Side-Chain Replacements in an Antibody Fv Directed at Thioesterase EntH

The site on the proofreading thioesterase EntH of Escherichia coli O6:H1 posed a problem of mixed chemistry. An acidic helix lay beside loops and strands in which nonpolar groups mingled with charges of both signs. An antibody Fv had to cover the nonpolar surface while compensating polar groups for the water it displaced. All structures and outcomes below came from a structural model and remain unverified predictions.

Target sequence: MIWKRHLTLDELNATSDNTMVAHLGIVYTRLGDDVLEAEMPVDTRTHQPFGLLHGGASAALAETLGSMAGFMMTRDGQCVVGTELNATHHRPVSEGKVRGVCQPLHLGRQNQSWEIVVFDEQGRRCCTCRLGTAVLG

Starting Fv: VH: QVQLQESGPGLVKPSETLSLTCTVSGGLDRYSSWSWVRQPPGKGLEWIGYIYYSGRAYYNPSLKSRLTISVDMSKSQFSLTLSSATAADTAVYYCARRSFMSDESGLAYWGQGTLVTVSS VL: DIVMTQSPLSLPVTPGEPASISCRSSQSLSDEIFQGRVAWYLQKPGQSPQLLIYLASKRASGVPDRFSGSGSGTDFTLKISRVEAEDVGVYYCMQELQTPYTFGQGTRLEIK

Modelled complex:
């Protein structure tokens, strides 16, 4: 497994308390050897004005996953900040929930690159994201 | 350099409420869980519960009906109340910190412990 | 609740000799990432518990190399390669996989 920090799913979700992450209903659901996953509801918390999942909500899910995964690749005294986020929206979602899957593309000493793919409940790819992060400290 | 110190009454009458406070030097950060653990005299350790700075708390089901854990961020304290105390609640009570921002997991920081006796 | 069962409960040891303490859980403590979410604590006479081992096998800061942890699934072991007088106390395993977190009964290590 790749992670340098040893958070549980409960601890990961506790970091969201009193933040936009909790407000959007994002919940971390799986931590694997090289993957971090979360779910996000598609409802009035995340809808755009015409009743579809807001593209910005998908971007927020991706930023959340990539920043947390990036943080788990740091040691005591270090943190990460996002440097750029790219999102390509493929498919609308109107209800239910989506699942974000975050995996590494490059894990450098000072810079990281993450891929986040967002799927609907039927397993269809709805958004493809790349997050760059900088390691501080 | 986090230091934890338990405080509260050492003697509690049966049926009354046991109350303890843990004062945390350096403050209650958002990246730790703040735990209570107890140890009856001559016996083993029992996990009571923990709380995050946000008020999200988890309790041992065996105590849950009588137990409240709370935080006061302005005083850098977290607290334990256990209602309807009985002699079985006589124990040394420890507060402890688990940091999930640290490379080490587990309860790495403990208070000195305080004995609470429940006796008529 | 996950039950943690330690053996032996009493462990008299001659200084300089090895010691081994076993901890068995009522269900697997392994997850997708780690071989076991188990910690070991030492409580020296009159003191608060101190962390020795976390995640089954990782030594906490400041813990001497003579302490090691191993195991996976339901079976975990703490070993002391050469017992010293300062190692006297009660050793507890603790599962940290799911709430309620639970301790073993404790193993009292004494110098004979």

Residues were numbered sequentially along each chain, not by an antibody convention. Each candidate was compared with the parent sequence, the best design up to that point.

(1) Heavy-chain R30K/F100L was predicted to be tolerated, ranking about level with the parent sequence. The shorter lysine lost the hydrogen bond that arginine had made to the backbone of target T15. Leucine still lay against target L7 and E11 but no longer reached T15. New contacts, including a bond from heavy-chain Y53 to the target D17 backbone, may have offset these and other losses. Neither replacement was retained.

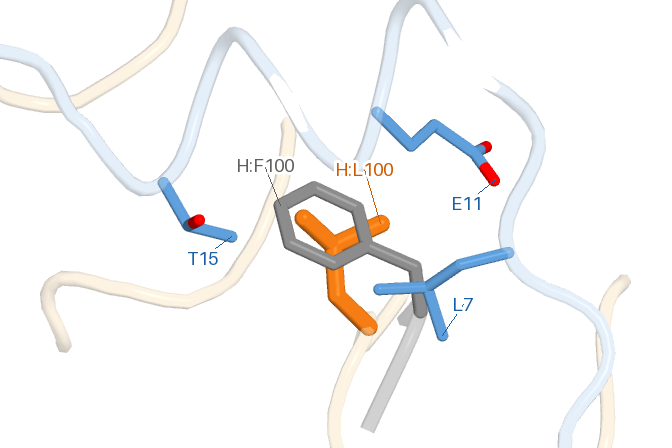
Heavy-chain F100L is shown near target L7, E11 and T15, with the old side chain gray, the new one orange and target residues blue. Here and below, any dashes link polar atoms that lie close in one sampled model; the discussion ignores those that don't recur across predictions.

(2) Light-chain F34L/R37Y was computed to be strongly unfavorable and was discarded. The phenylalanine ring had covered target M1 and H6, whereas leucine kept only H6. Arginine had grazed target H6, L7 and T8, and tyrosine grazed only T8. Reduced coverage of the target's N-terminal segment was a plausible cause, although the two replacements could not be judged separately.

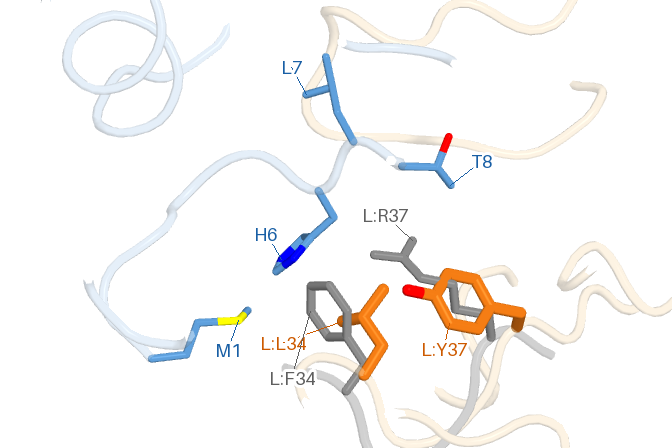
Light-chain F34L/R37Y is shown with target M1, H6, L7 and T8.

(3) Light-chain I33V was predicted to be essentially neutral. Valine, also β-branched but one carbon smaller, nestled against target M1, L31 and G32 just as isoleucine had. The extra carbon apparently added little on this nonpolar patch, and the parent sequence stayed unchanged.

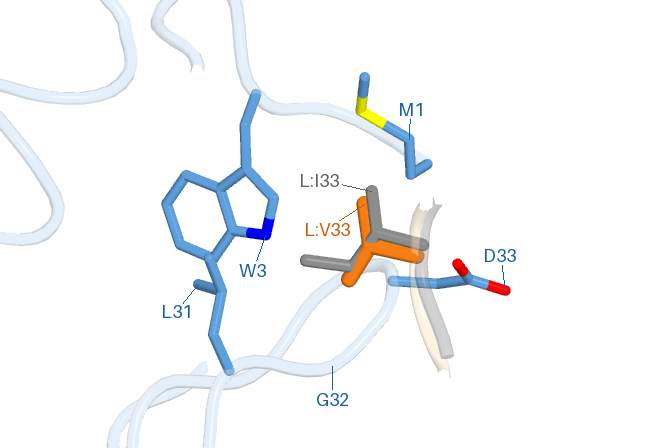
Light-chain I33V is shown beside target M1, L31 and G32.

(4) Heavy-chain D103E was predicted to stabilize the complex, and it entered the parent sequence. Aspartate had hydrogen-bonded with target D76, at the price of bringing like charges together. Glutamate kept both the bonds and that proximity, but it also lay against target R75, formed a salt bridge with it, and gained a backbone hydrogen bond to target H6. The added methylene probably let the carboxylate reach a compensating positive charge.

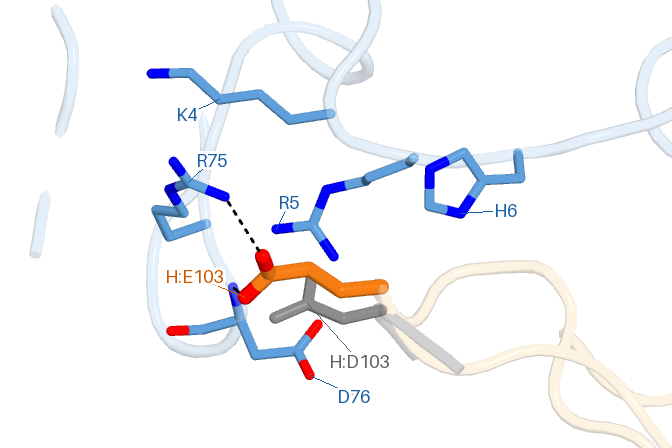
Heavy-chain D103E is shown with target H6, R75 and D76.

(5) Heavy-chain Y52H with light-chain Y54S was predicted to be severely damaging and was rejected. Histidine preserved the contact with target A14 but lost tyrosine's packing and hydrogen bond at target D10. Heavy-chain Y50 and Y58 lost their bonds to D10 as well. In the light-chain framework, serine gave up a marginal contact with target H6, and light-chain K58 also left H6. The damage could have arisen at either site.

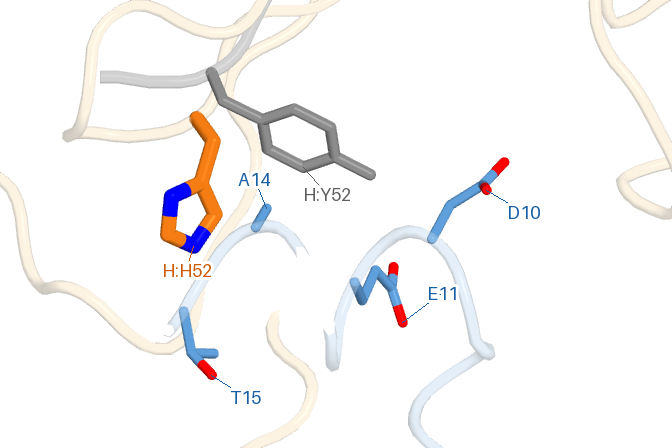
Heavy-chain Y52H is shown near target D10 and A14.

(6) Heavy-chain Y50F with light-chain I33V was computed to be favorable, and both were carried forward. Lacking the hydroxyl, phenylalanine could not hydrogen-bond to target D10 and merely brushed it, while valine kept isoleucine's contacts. Elsewhere, light-chain R37 gained hydrogen bonds to the backbone of target H6 and L7. The earlier neutrality of I33V pointed toward Y50F or the combination, but the local contacts did not explain the gain.

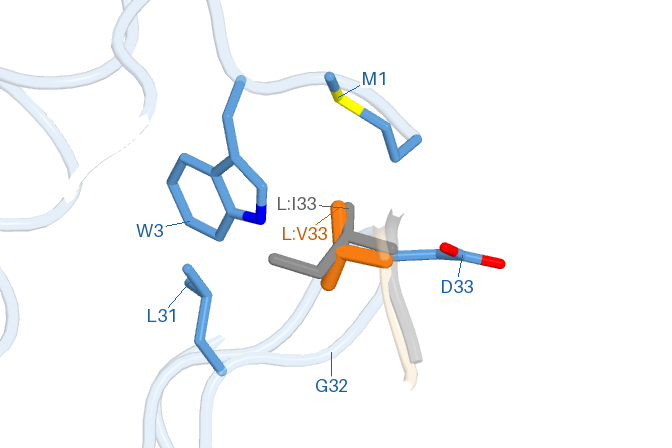
Light-chain I33V is shown against target M1, L31 and G32.

(7) Heavy-chain Y58L with light-chain E32K was predicted to destabilize the complex, and neither was kept. Leucine gave up tyrosine's hydrogen bond and most of its contact with target D10. The charge reversal removed a salt bridge to target R30 and packing on target G32, leaving lysine only faintly in touch with target D33. A cation was probably ill suited to the neighborhood of that arginine, though its share of the loss was unresolved.

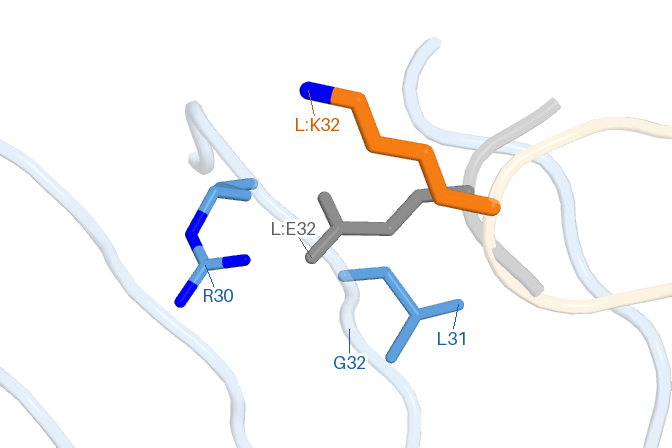
Light-chain E32K is shown beside target R30, L31 and G32.

(8) Light-chain F34L/R37E/Y54D was computed to be highly unfavorable and was set aside. Leucine lost target M1 and scarcely met H6. Glutamate abandoned arginine's bonds to the target H6 and L7 backbone and its packing on T8, and aspartate found no stable partner. Because a carboxylate cannot donate hydrogen bonds to backbone carbonyls as arginine can, the result suggested, like candidate 2, that this segment was better served by a ring and a donor.

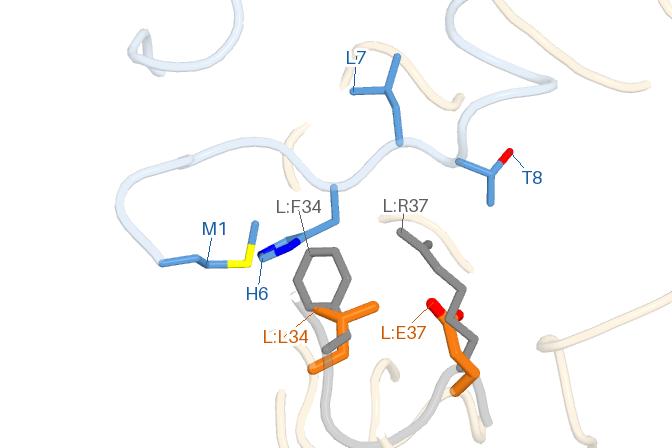
Light-chain F34L/R37E is shown with target M1, H6, L7 and T8.

(9) Heavy-chain R56K/R98Y with light-chain L55N was predicted to destabilize the complex severely, so the parent sequence stood. The arginines had formed salt bridges with target D17 and E11, respectively, and their successors made only glancing contact. Lysine preserved the charge but lacked the reach and broad bonding edge of a guanidinium group. Asparagine also largely withdrew from target H6, where leucine had rested. Any of these losses could have contributed.

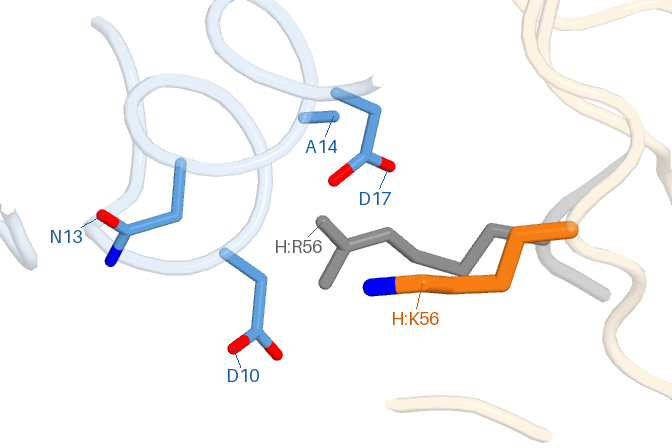
Heavy-chain R56K is shown near target A14 and D17.

(10) Heavy-chain E103Q with light-chain V33Q was predicted to be damaging and was dropped. The neutral amide at heavy-chain position 103 relieved the like-charge contact with target D76 but forfeited the R75 salt bridge and the backbone bond to H6. The light-chain glutamine retained target L31 while losing M1 and G32, and light-chain R37 lost its hold on the target. The outcome was consistent with a preference for an acid at the first position and a nonpolar group at the second, without isolating either.

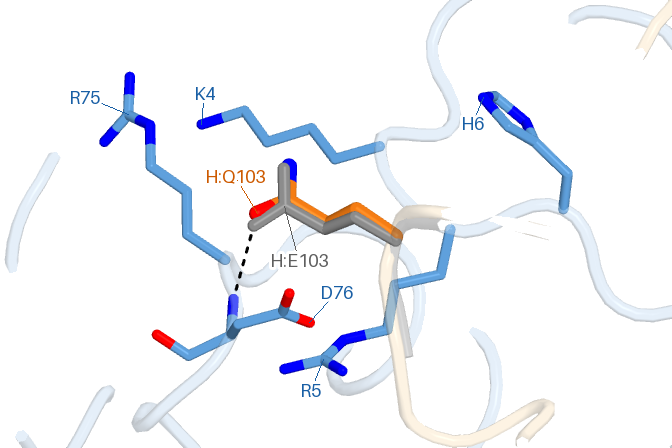
Heavy-chain E103Q is shown with target H6, R75 and D76.

(11) Light-chain F34Y/L55H was computed to be unfavorable and was not adopted. Both new side chains preserved their predecessors' packing, and tyrosine added a hydrogen bond to target H6. However, light-chain R37 lost its bonds to the target H6 and L7 backbone and its contact with T8. The added bond may have come at the expense of a better arrangement nearby.

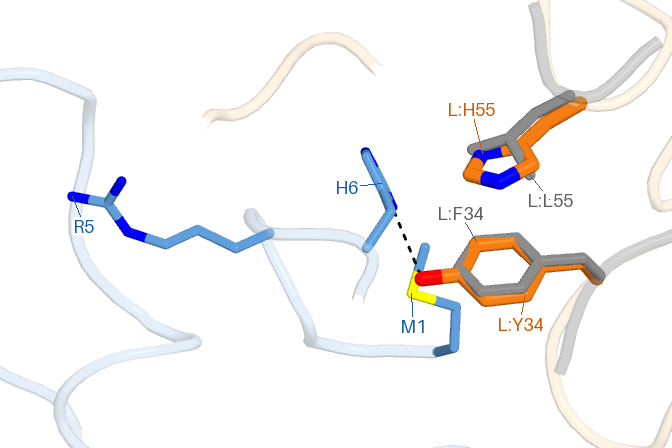
Light-chain F34Y/L55H is shown beside target M1, R5 and H6.

(12) Heavy-chain F100W/S102M with light-chain Y54L was predicted to be very damaging and was rejected. Tryptophan kept target L7 but exchanged E11 and T15 for F71 and a backbone bond to H6. Methionine spread over target M1, K4, R5 and H6, where serine had made little contact, and the light-chain leucine had no lasting partner. The Fv shifted, breaking the bonds from heavy-chain Y52 and S54 to target D10 and D17, respectively. Added bulk in CDR-H3 may have displaced it from the acidic helix.

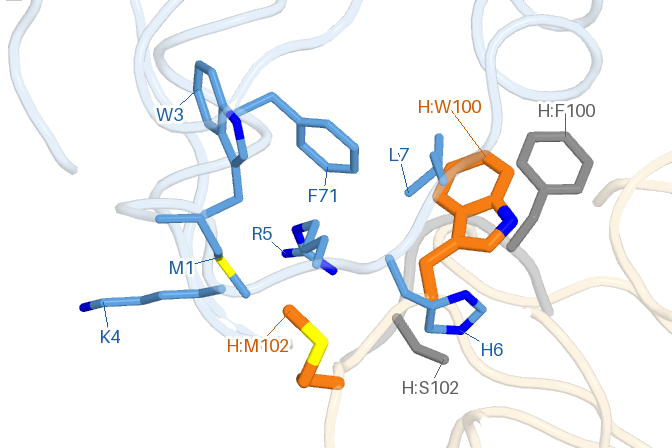
Heavy-chain F100W/S102M is shown with target M1, K4, R5, H6, L7 and F71.

(13) Heavy-chain S33Y was predicted to be tolerated, with no clear gain, and was not retained. Serine had made no persistent contact, whereas tyrosine reached target E11. Meanwhile, heavy-chain Y52 lost its contact with E11 and its bond to target D10, gaining T15 instead. The new ring seemed to redistribute contacts more than improve them.

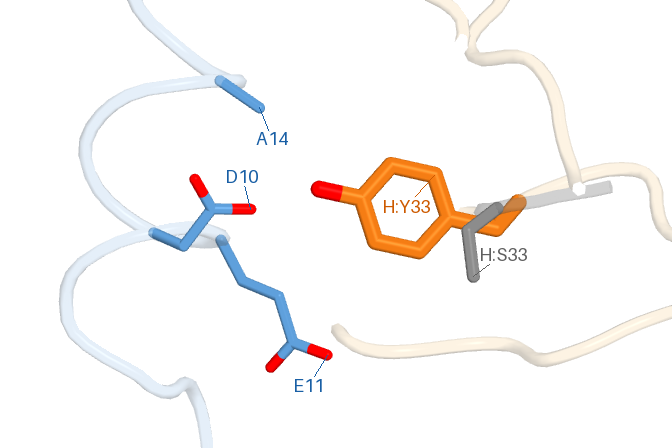
Heavy-chain S33Y is shown near target D10, E11 and A14.

(14) Heavy-chain S33Y/F100L with light-chain E96H was predicted to be advantageous, and all three were adopted. Tyrosine lay against target E11 and A14, while leucine kept L7 and E11 but released T15. Histidine hydrogen-bonded to E11, replacing a glutamate that had no steady target partner. Heavy-chain Y53 gained a bond to the target D17 backbone, while heavy-chain Y52 and Y58 lost theirs to D10. Exchanging an acid for a donor near E11 plausibly helped, since S33Y alone had been neutral, but E96H was never tested by itself.

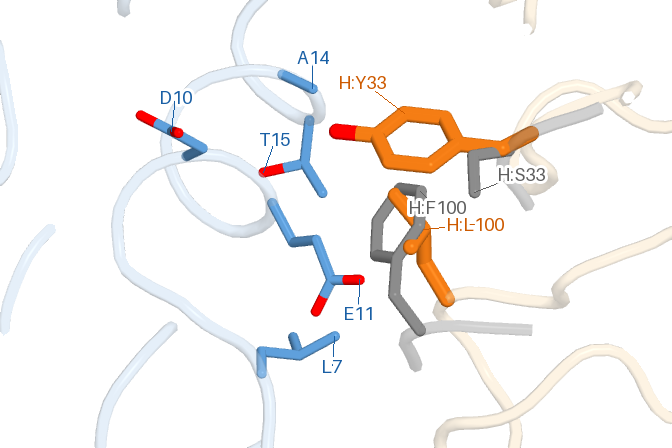
Heavy-chain S33Y/F100L is shown with target L7, E11, A14 and T15.

Candidate 14 was the best design overall, combining heavy-chain S33Y/Y50F/F100L/D103E with light-chain I33V/E96H. It was computed to be far more favorable than the starting Fv, and its interface was modelled with confidence.

Final Fv: VH: QVQLQESGPGLVKPSETLSLTCTVSGGLDRYSYWSWVRQPPGKGLEWIGFIYYSGRAYYNPSLKSRLTISVDMSKSQFSLTLSSATAADTAVYYCARRSLMSEESGLAYWGQGTLVTVSS VL: DIVMTQSPLSLPVTPGEPASISCRSSQSLSDEVFQGRVAWYLQKPGQSPQLLIYLASKRASGVPDRFSGSGSGTDFTLKISRVEAEDVGVYYCMQHLQTPYTFGQGTRLEIK

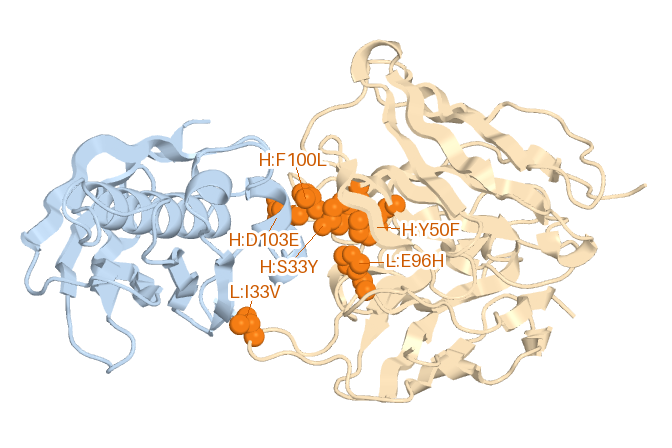
The final complex is shown with the target pale blue, the binder pale orange and the side chains that differ from the start as orange spheres.

The predictions favored a binder that answered the target's charges at the right distance. Heavy-chain R98 and R56 paired with target E11 and D17, supported by hydrogen bonds from light-chain H96 and heavy-chain Y53 and S54. Glutamates at heavy-chain 103 and light-chain 32 met target R75 and R30, respectively. Tyrosines at heavy-chain 33 and 52 covered the helix around target A14, whereas hydrogen bonds to target D10 appeared dispensable.

Around the target's N-terminus, the favored groups were a small branched hydrophobe at light-chain 33, phenylalanine at 34, arginine at 37 and leucine at 55, with moderately sized nonpolar residues at heavy-chain 100 and 101. The changes to avoid, inferred mostly from combined replacements, were breaking the salt bridges, making these nonpolar positions polar, shrinking the rings at heavy-chain 52 or light-chain 34 and 54, dislodging light-chain R37, and crowding CDR-H3 with larger side chains.